The target is a periplasmic protein from Enterobacteriaceae.

Target sequence: MKKLMIAITLATVAAAPAHAINAKYREQLERSGCNEMNAGQGCDIHKTKAQNAAEAKKSQNFSKFAGTYSVFLRNGQRIGNKIIVVKPHEVRYNGHLAERPRVVNGVLLFSVQEAQFSITSTHGNELGTWFNDANDTGGTIGR

Starting nanobody, numbered sequentially along the chain: EVQLVESGGGVVQPGGSLRLSCVASRIDISNLFMAWYRQTPGNQRDWLATIYSDGFKKYADSVKGRFTVSRDNAKNTVYLQMNSLRPEDTALYYCRDKVFDYWGQGTLVTVSS

Modelled complex:
């Protein structure tokens, strides 16, 4: 009887409220301006709102990647000649605005429907890569 | 020839942890989208996690919060940290380059009492 009550009490203490831990985490999210979707993935819960906002603004400056780019299949076949156009604050694919363009860790990343594009260099033969989950295709980005 | 070589599989008890490695050769992973899959007998390969070239990470719901994907471009290596392992995590684990569609041979993880 007495030992069972101690075990039950210990179990409730061991399950000490997760919302107290979550409340601390939620306070970090609020102070940093991050949310659960972007914390640790482009937003740093250990930085201020102002610092995260400055990083977000920096991620929307594409000037280092400005120019035109062509798209190639895995086998090297060109399938999009000068089809990507990068300007300081916009990325276009075949004349249409790309989705969610951003620069993080020196990489320009953007989407066109199901396809994901990554431009990592502005010099040399291989400037980036792409893949499309809809049909398991992929390849390179170049001039 | 391009190779992806997984390692770090083994036998662990439920609740245990393992760290898988995927070392690439003759291909530079630094600008690639790298992924982990697993396969159980009689089933198709299941996607688990993808790490983007900018460090962005995506996870399948079944492993979110338990598995962590990471990369070390200097070592040309991708990792899968697996925590709180369950018997249903028993599978052959594969590394994949999503850009050029190279696959490793897999590393076996067995979670059993």

All structures and mutation effects here come from a structure prediction model, not from measurement.

Per the model, mutating Asn31 to Gln and Phe33 to Leu in CDR1 probably impairs target recognition severely. In the starting design, Asn31 touches target Thr120 and makes a backbone hydrogen bond to Thr129, while Phe33 lies against target Leu109, Gln116, Ser118 and Phe131. The variant cannot be placed reliably. Leucine may cover that patch poorly, though the longer Gln31 could also be responsible.

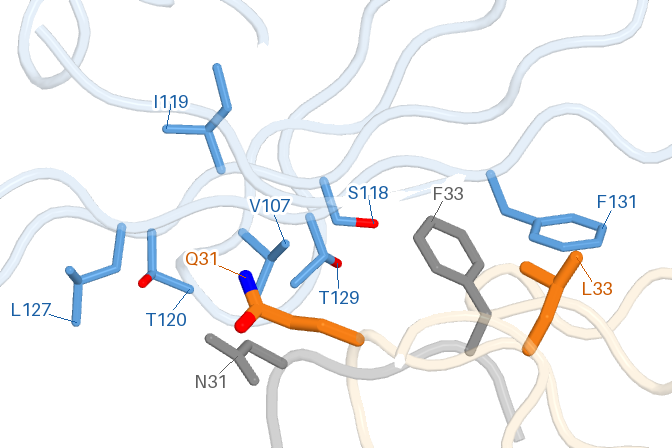
Phe33 to Leu and Asn31 to Gln near target Thr120, Thr129 and Phe131, with old side chains gray, new ones orange and target residues blue. The close-ups each come from a single predicted structure, whose polar contacts are dashed; the text counts only contacts that most of the models share.

For Phe56 to Gly in CDR2 with Lys98 to Ile in CDR3, the model expects binding to fall sharply. Phe56 rests on target Gln41, and Lys98 touches target Phe131 and forms a salt bridge with Asp133. The mutations remove a ring and a charge together, and no dependable pose remains.

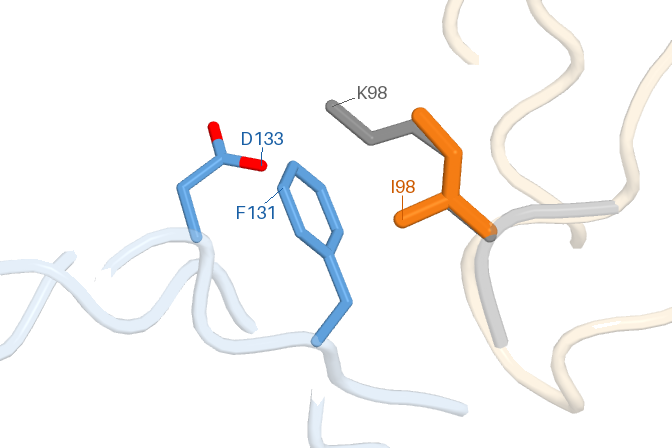
Lys98 to Ile, overlaid on the earlier pose, beside target Phe131 and Asp133.

A quick pass on Ser53 to Ile and Asp54 to Glu in CDR2 suggests weaker predicted binding. Ser53 hydrogen-bonds to target Ser118, which an isoleucine side chain cannot do. Asp54 pairs with target Arg102 and sits against Val104, Val107 and Leu109, where glutamate may be too long. The new pose is too uncertain to check either idea.

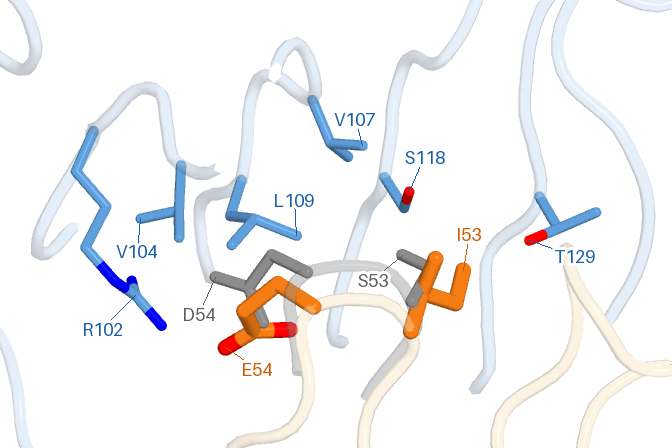
Asp54 to Glu and Ser53 to Ile near target Arg102, Val107 and Ser118.

For binding to the target, Phe56 to Tyr with Lys98 to Arg is predicted to be detrimental. The ring that meets target Gln41 and the charge that meets Asp133 both survive, yet the model finds no convincing placement. Shape may matter as well as chemistry at one or both positions.

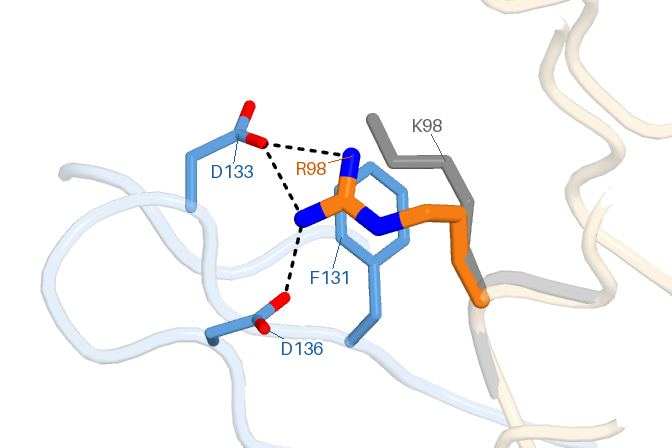
Lys98 to Arg beside target Phe131, Asp133 and Asp136.

Per the model, Phe33 to Tyr with Tyr52 to Leu in CDR2 probably impairs recognition. Both original rings touch target Leu109. The variant adds a hydroxyl to one and replaces the other with a smaller aliphatic group. Either could disturb the shared packing, but the pose is unresolved.

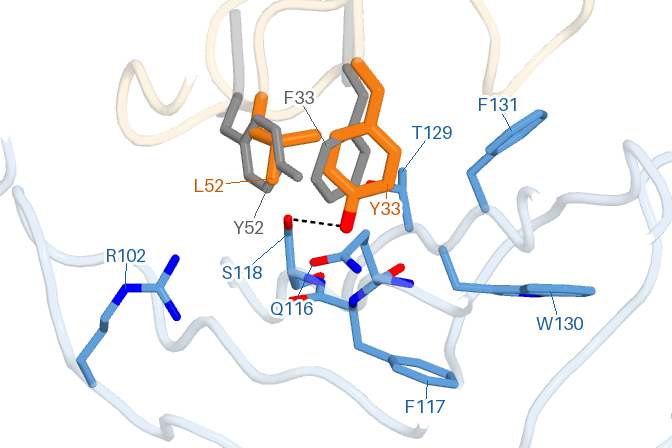
Phe33 to Tyr and Tyr52 to Leu near target Gln116, Ser118 and Phe131.

For Val99 to Ala and Asp101 to Gly in CDR3, the model expects binding to rise. Ala99 keeps valine's contacts with target Arg74 and Thr129 and gains a backbone-to-backbone hydrogen bond with Gly139. Gly101 largely gives up aspartate's contact with Arg74. Elsewhere, binder Leu32 reaches target Thr129, Phe33 reaches Trp130, and Phe100 gains a backbone hydrogen bond to Arg74. Smaller side chains may let the loop settle closer. This variant becomes the incumbent.

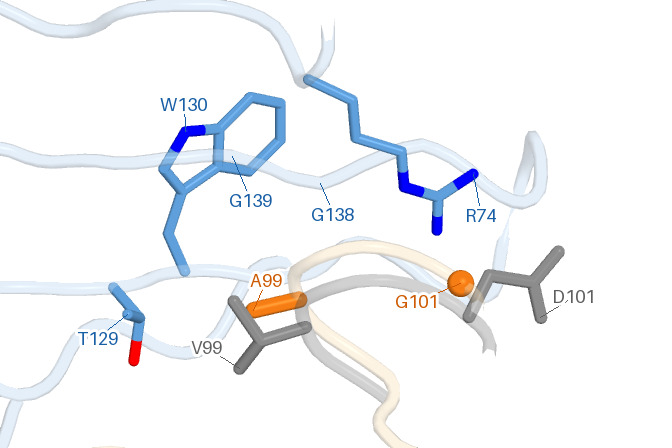
Val99 to Ala and Asp101 to Gly near target Arg74, Thr129 and Gly139.

A quick pass on Ser30 to Met in CDR1 with Asp54 to Asn suggests stronger predicted binding. Neither residue at position 30 engages the target steadily. Asn54 keeps the packing on target Val104, Val107 and Leu109 and the backbone hydrogen bond to Asn105. Binder Phe56 gains target Gly42, while Leu32 loses Thr129. Asp54 shows no salt bridge in the incumbent, so a neutral amide may suit these hydrophobic neighbors better, although Met30 could contribute indirectly. Both mutations carry forward.

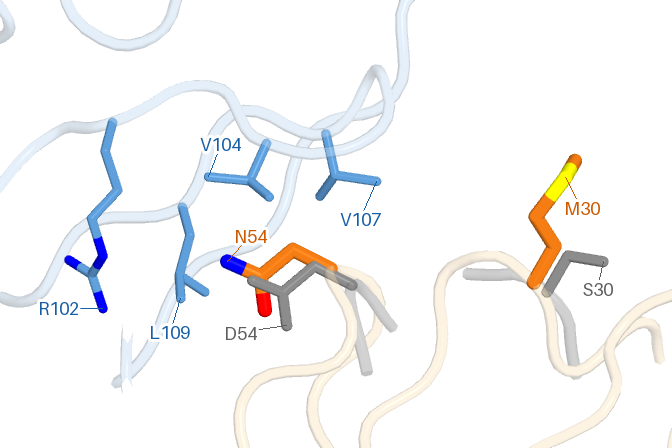
Asp54 to Asn and Ser30 to Met, with target Val104, Val107 and Leu109.

For binding, Phe33 to Val with Asn54 to Tyr is predicted to be highly detrimental. Of phenylalanine's broad footprint, valine keeps only target Phe131. Tyr54 loses target Val107 and the Asn105 hydrogen bond, and binder Asn31 and Tyr52 also shed contacts. Valine looks too small for its site, and tyrosine perhaps too large.

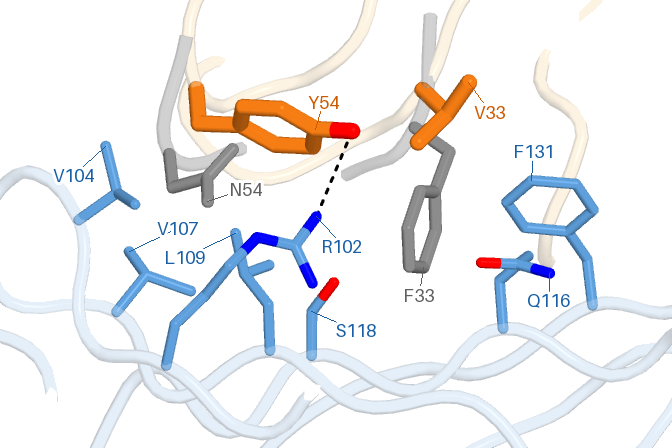
Asn54 to Tyr and Phe33 to Val near target Val104, Leu109 and Phe131.

Per the model, Asn54 to Glu with Ala99 to Val probably impairs recognition severely. Glu54 loses target Val104 and the Asn105 hydrogen bond. Val99 gives up the backbone pairing with target Gly139, as expected if that pairing needs a small side chain. Binder Phe33 also loses target Leu109, Phe117 and Trp130.

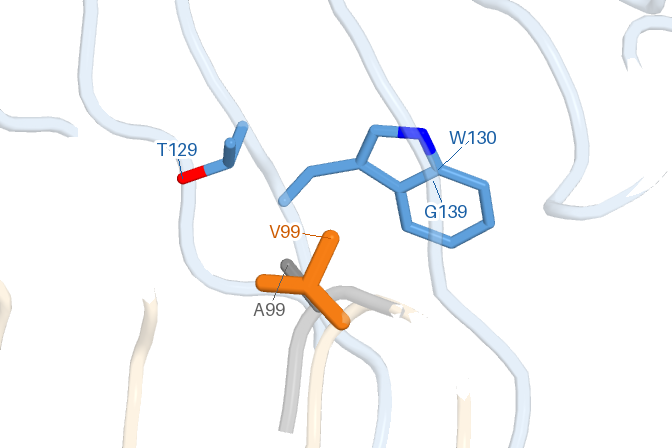
Ala99 to Val beside target Thr129, Trp130 and Gly139.

For Asn31 to Leu and Leu32 to Ile, the model expects binding to fall. Leu31 keeps asparagine's contacts and adds target Leu127, while Ile32 and binder Phe100 now pack against target Thr129. Nothing in these added contacts explains the decline.

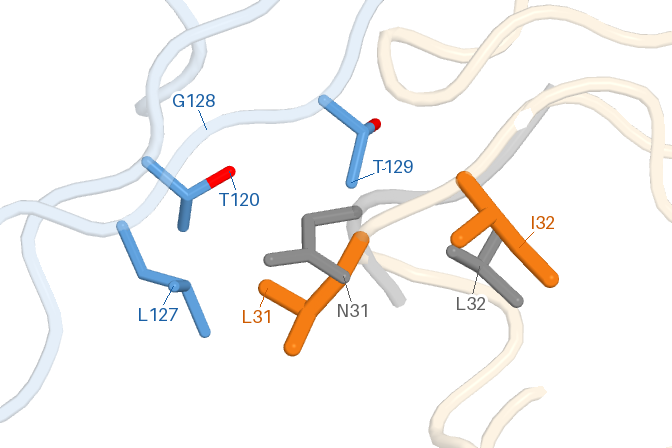
Asn31 to Leu and Leu32 to Ile near target Thr120, Leu127 and Thr129.

A quick pass on Arg96 to Pro and Ala99 to Met in CDR3 suggests much weaker predicted binding. Proline cannot make Arg96's salt bridge to target Asp136 and may distort the loop, while methionine adds bulk where Ala99 approaches target Gly139. No reliable pose emerges.

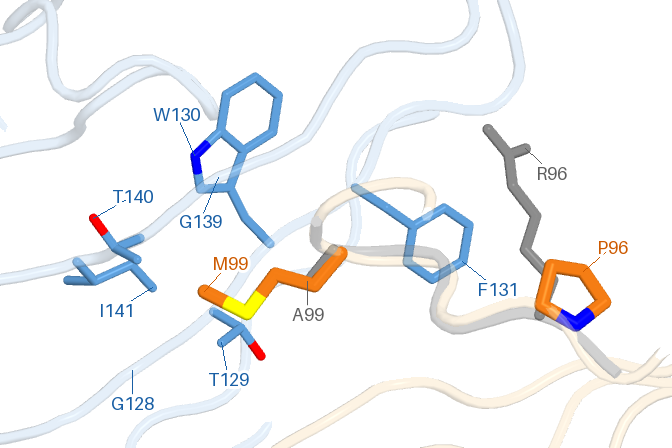
Ala99 to Met and Arg96 to Pro, overlaid on the earlier pose, with target Thr129, Phe131 and Gly139.

For binding, Asn54 to Asp with Lys98 to Met is predicted to be highly detrimental. Asp54 gains a salt bridge to target Arg102 but loses Val107 and the Asn105 hydrogen bond. Met98 still meets target Arg74 and Phe131 but cannot pair with Asp133. Binder Asn31 gains hydrogen bonds, while Phe33 and Phe56 lose some packing. Earlier incumbents tolerate Asp54, so the missing lysine charge is the likelier main cause.

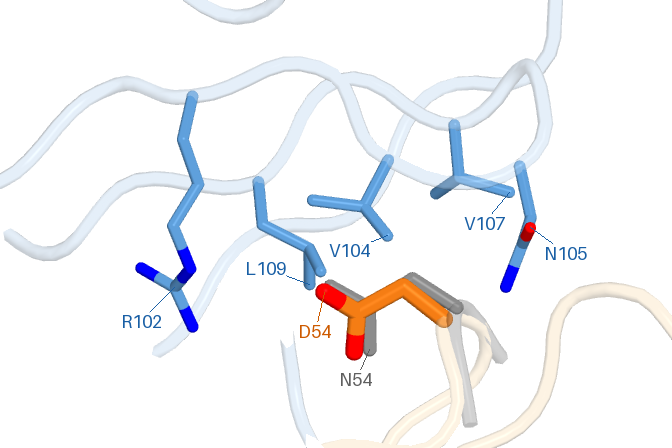
Asn54 to Asp near target Arg102, Asn105 and Val107.

Per the model, Leu32 to Pro with Phe56 to Tyr probably impairs recognition severely. Leu32 only grazes target Thr129, but proline could reshape CDR1 between the engaged Asn31 and Phe33. Phe56 lies on target Gln41 and Gly42. As with the earlier Tyr56 variant, the placement is uncertain and the hydroxyl's own effect is not isolated.

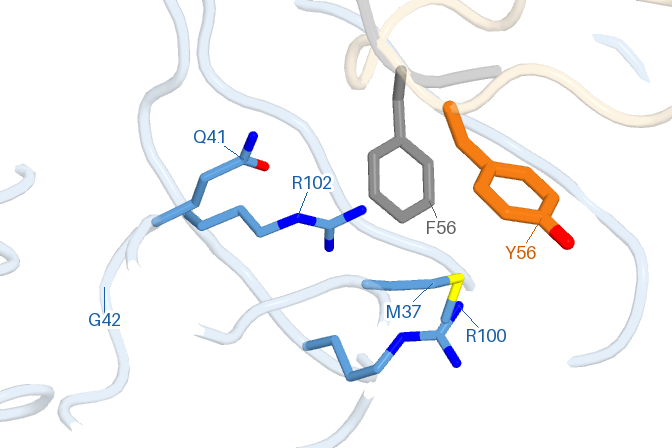
Phe56 to Tyr near target Gln41, Gly42 and Arg102.

For Tyr52 to Phe with Arg96 to Lys, the model expects binding to fall sharply. Phe52 keeps target Leu109 but loses Gln116. Lys96 retains the salt bridge to target Asp136 and avoids arginine's close approach to the like-charged Arg74. These modest changes hardly explain so large a drop, though the tyrosine hydroxyl or arginine's shape may matter.

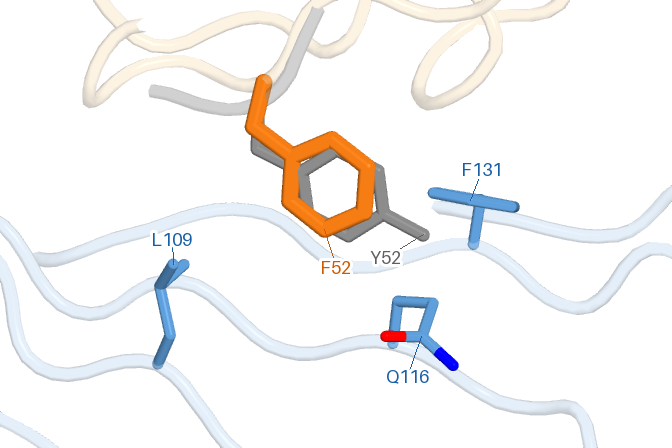
Tyr52 to Phe near target Leu109, Gln116 and Phe131.

A quick pass on Ser53 to Thr with Phe100 to Leu in CDR3 suggests stronger predicted binding. Thr53 keeps the hydrogen bond to target Ser118 and also packs against it, plausibly through its extra methyl. Leu100 contacts target Gly139 where phenylalanine contacts Thr140. Either change may supply the gain, and this variant becomes the incumbent.

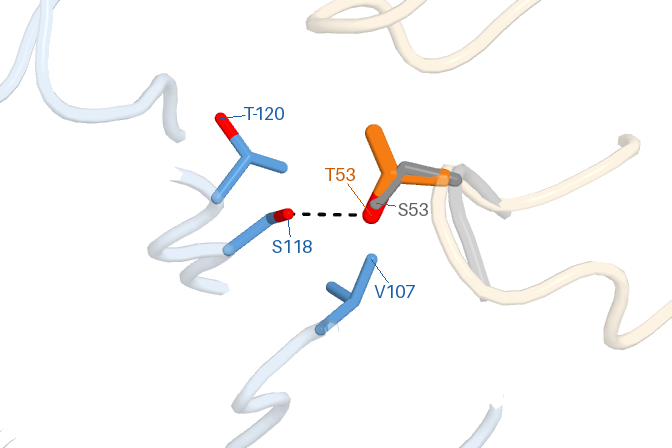
Ser53 to Thr near target Val107, Ser118 and Thr120.

For binding, Tyr59 to Ile in CDR2 with Gly101 to Ser is predicted to be roughly neutral. Position 59 has no lasting target contact with either side chain. Ser101 packs against target Arg74, while binder Phe56 loses target Gly42, Val104 and Leu109. The incumbent stays.

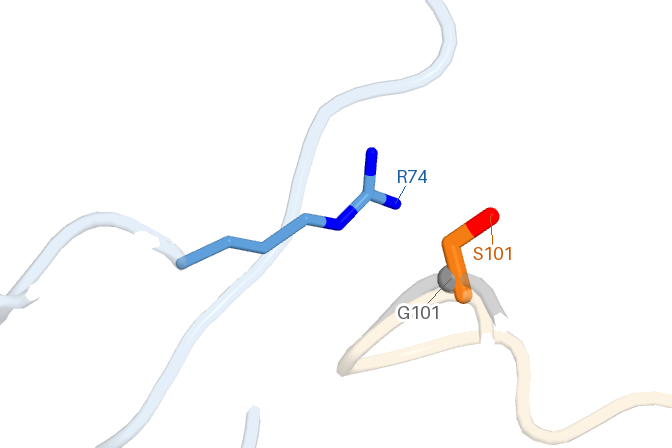
Gly101 to Ser beside target Arg74.

Per the model, Ala99 to Ser with Leu100 to Met probably leaves recognition intact. Serine, still small, preserves the backbone pairing with target Gly139 and adds a hydrogen bond to Thr129. Met100 extends from target Gly139 to Arg74 and Thr140, while binder Phe33 loses Thr129. With no clear net gain, neither mutation carries forward.

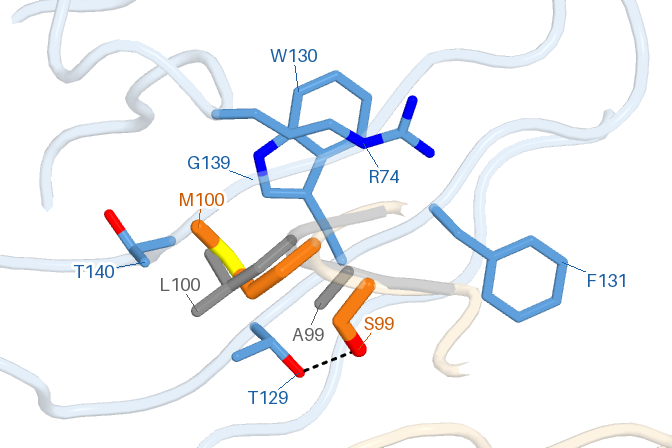
Ala99 to Ser and Leu100 to Met near target Arg74, Thr129 and Gly139.

The best design overall carries Ser30 to Met, Ser53 to Thr, Asp54 to Asn, Val99 to Ala, Phe100 to Leu and Asp101 to Gly. Its interface is modelled confidently, and its predicted binding is far better than the starting design's.

Final sequence: EVQLVESGGGVVQPGGSLRLSCVASRIDIMNLFMAWYRQTPGNQRDWLATIYTNGFKKYADSVKGRFTVSRDNAKNTVYLQMNSLRPEDTALYYCRDKALGYWGQGTLVTVSS

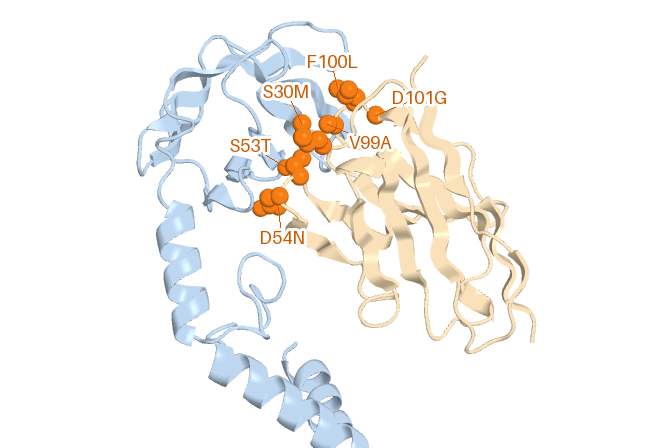
The final complex, with the target pale blue, the binder pale orange and the side chains that differ from the start as orange spheres.

Because every variant pairs mutations, preferences at single positions remain inferences. The predictions favor keeping binder Phe33 across the target's strands around Leu109, Ser118 and Phe131, with Tyr52 on target Leu109 and Gln116, Phe56 by Gln41 and Gly42, and Asn31 at Thr120. In CDR2, they also favor a small hydroxyl residue at 53 for target Ser118 and a compact, neutral asparagine at 54 against Val104 and Val107.

In CDR3, they favor Arg96 and Lys98 opposite target Asp136 and Asp133, and alanine or serine at 99 for backbone pairing with target Gly139. Leucine or methionine suits 100, and glycine or serine suits 101. Best avoided are longer or bulkier side chains at 54 and 99, proline at 32 or 96, and replacement of Phe33, Tyr52, Phe56, Arg96 or Lys98, even by close relatives.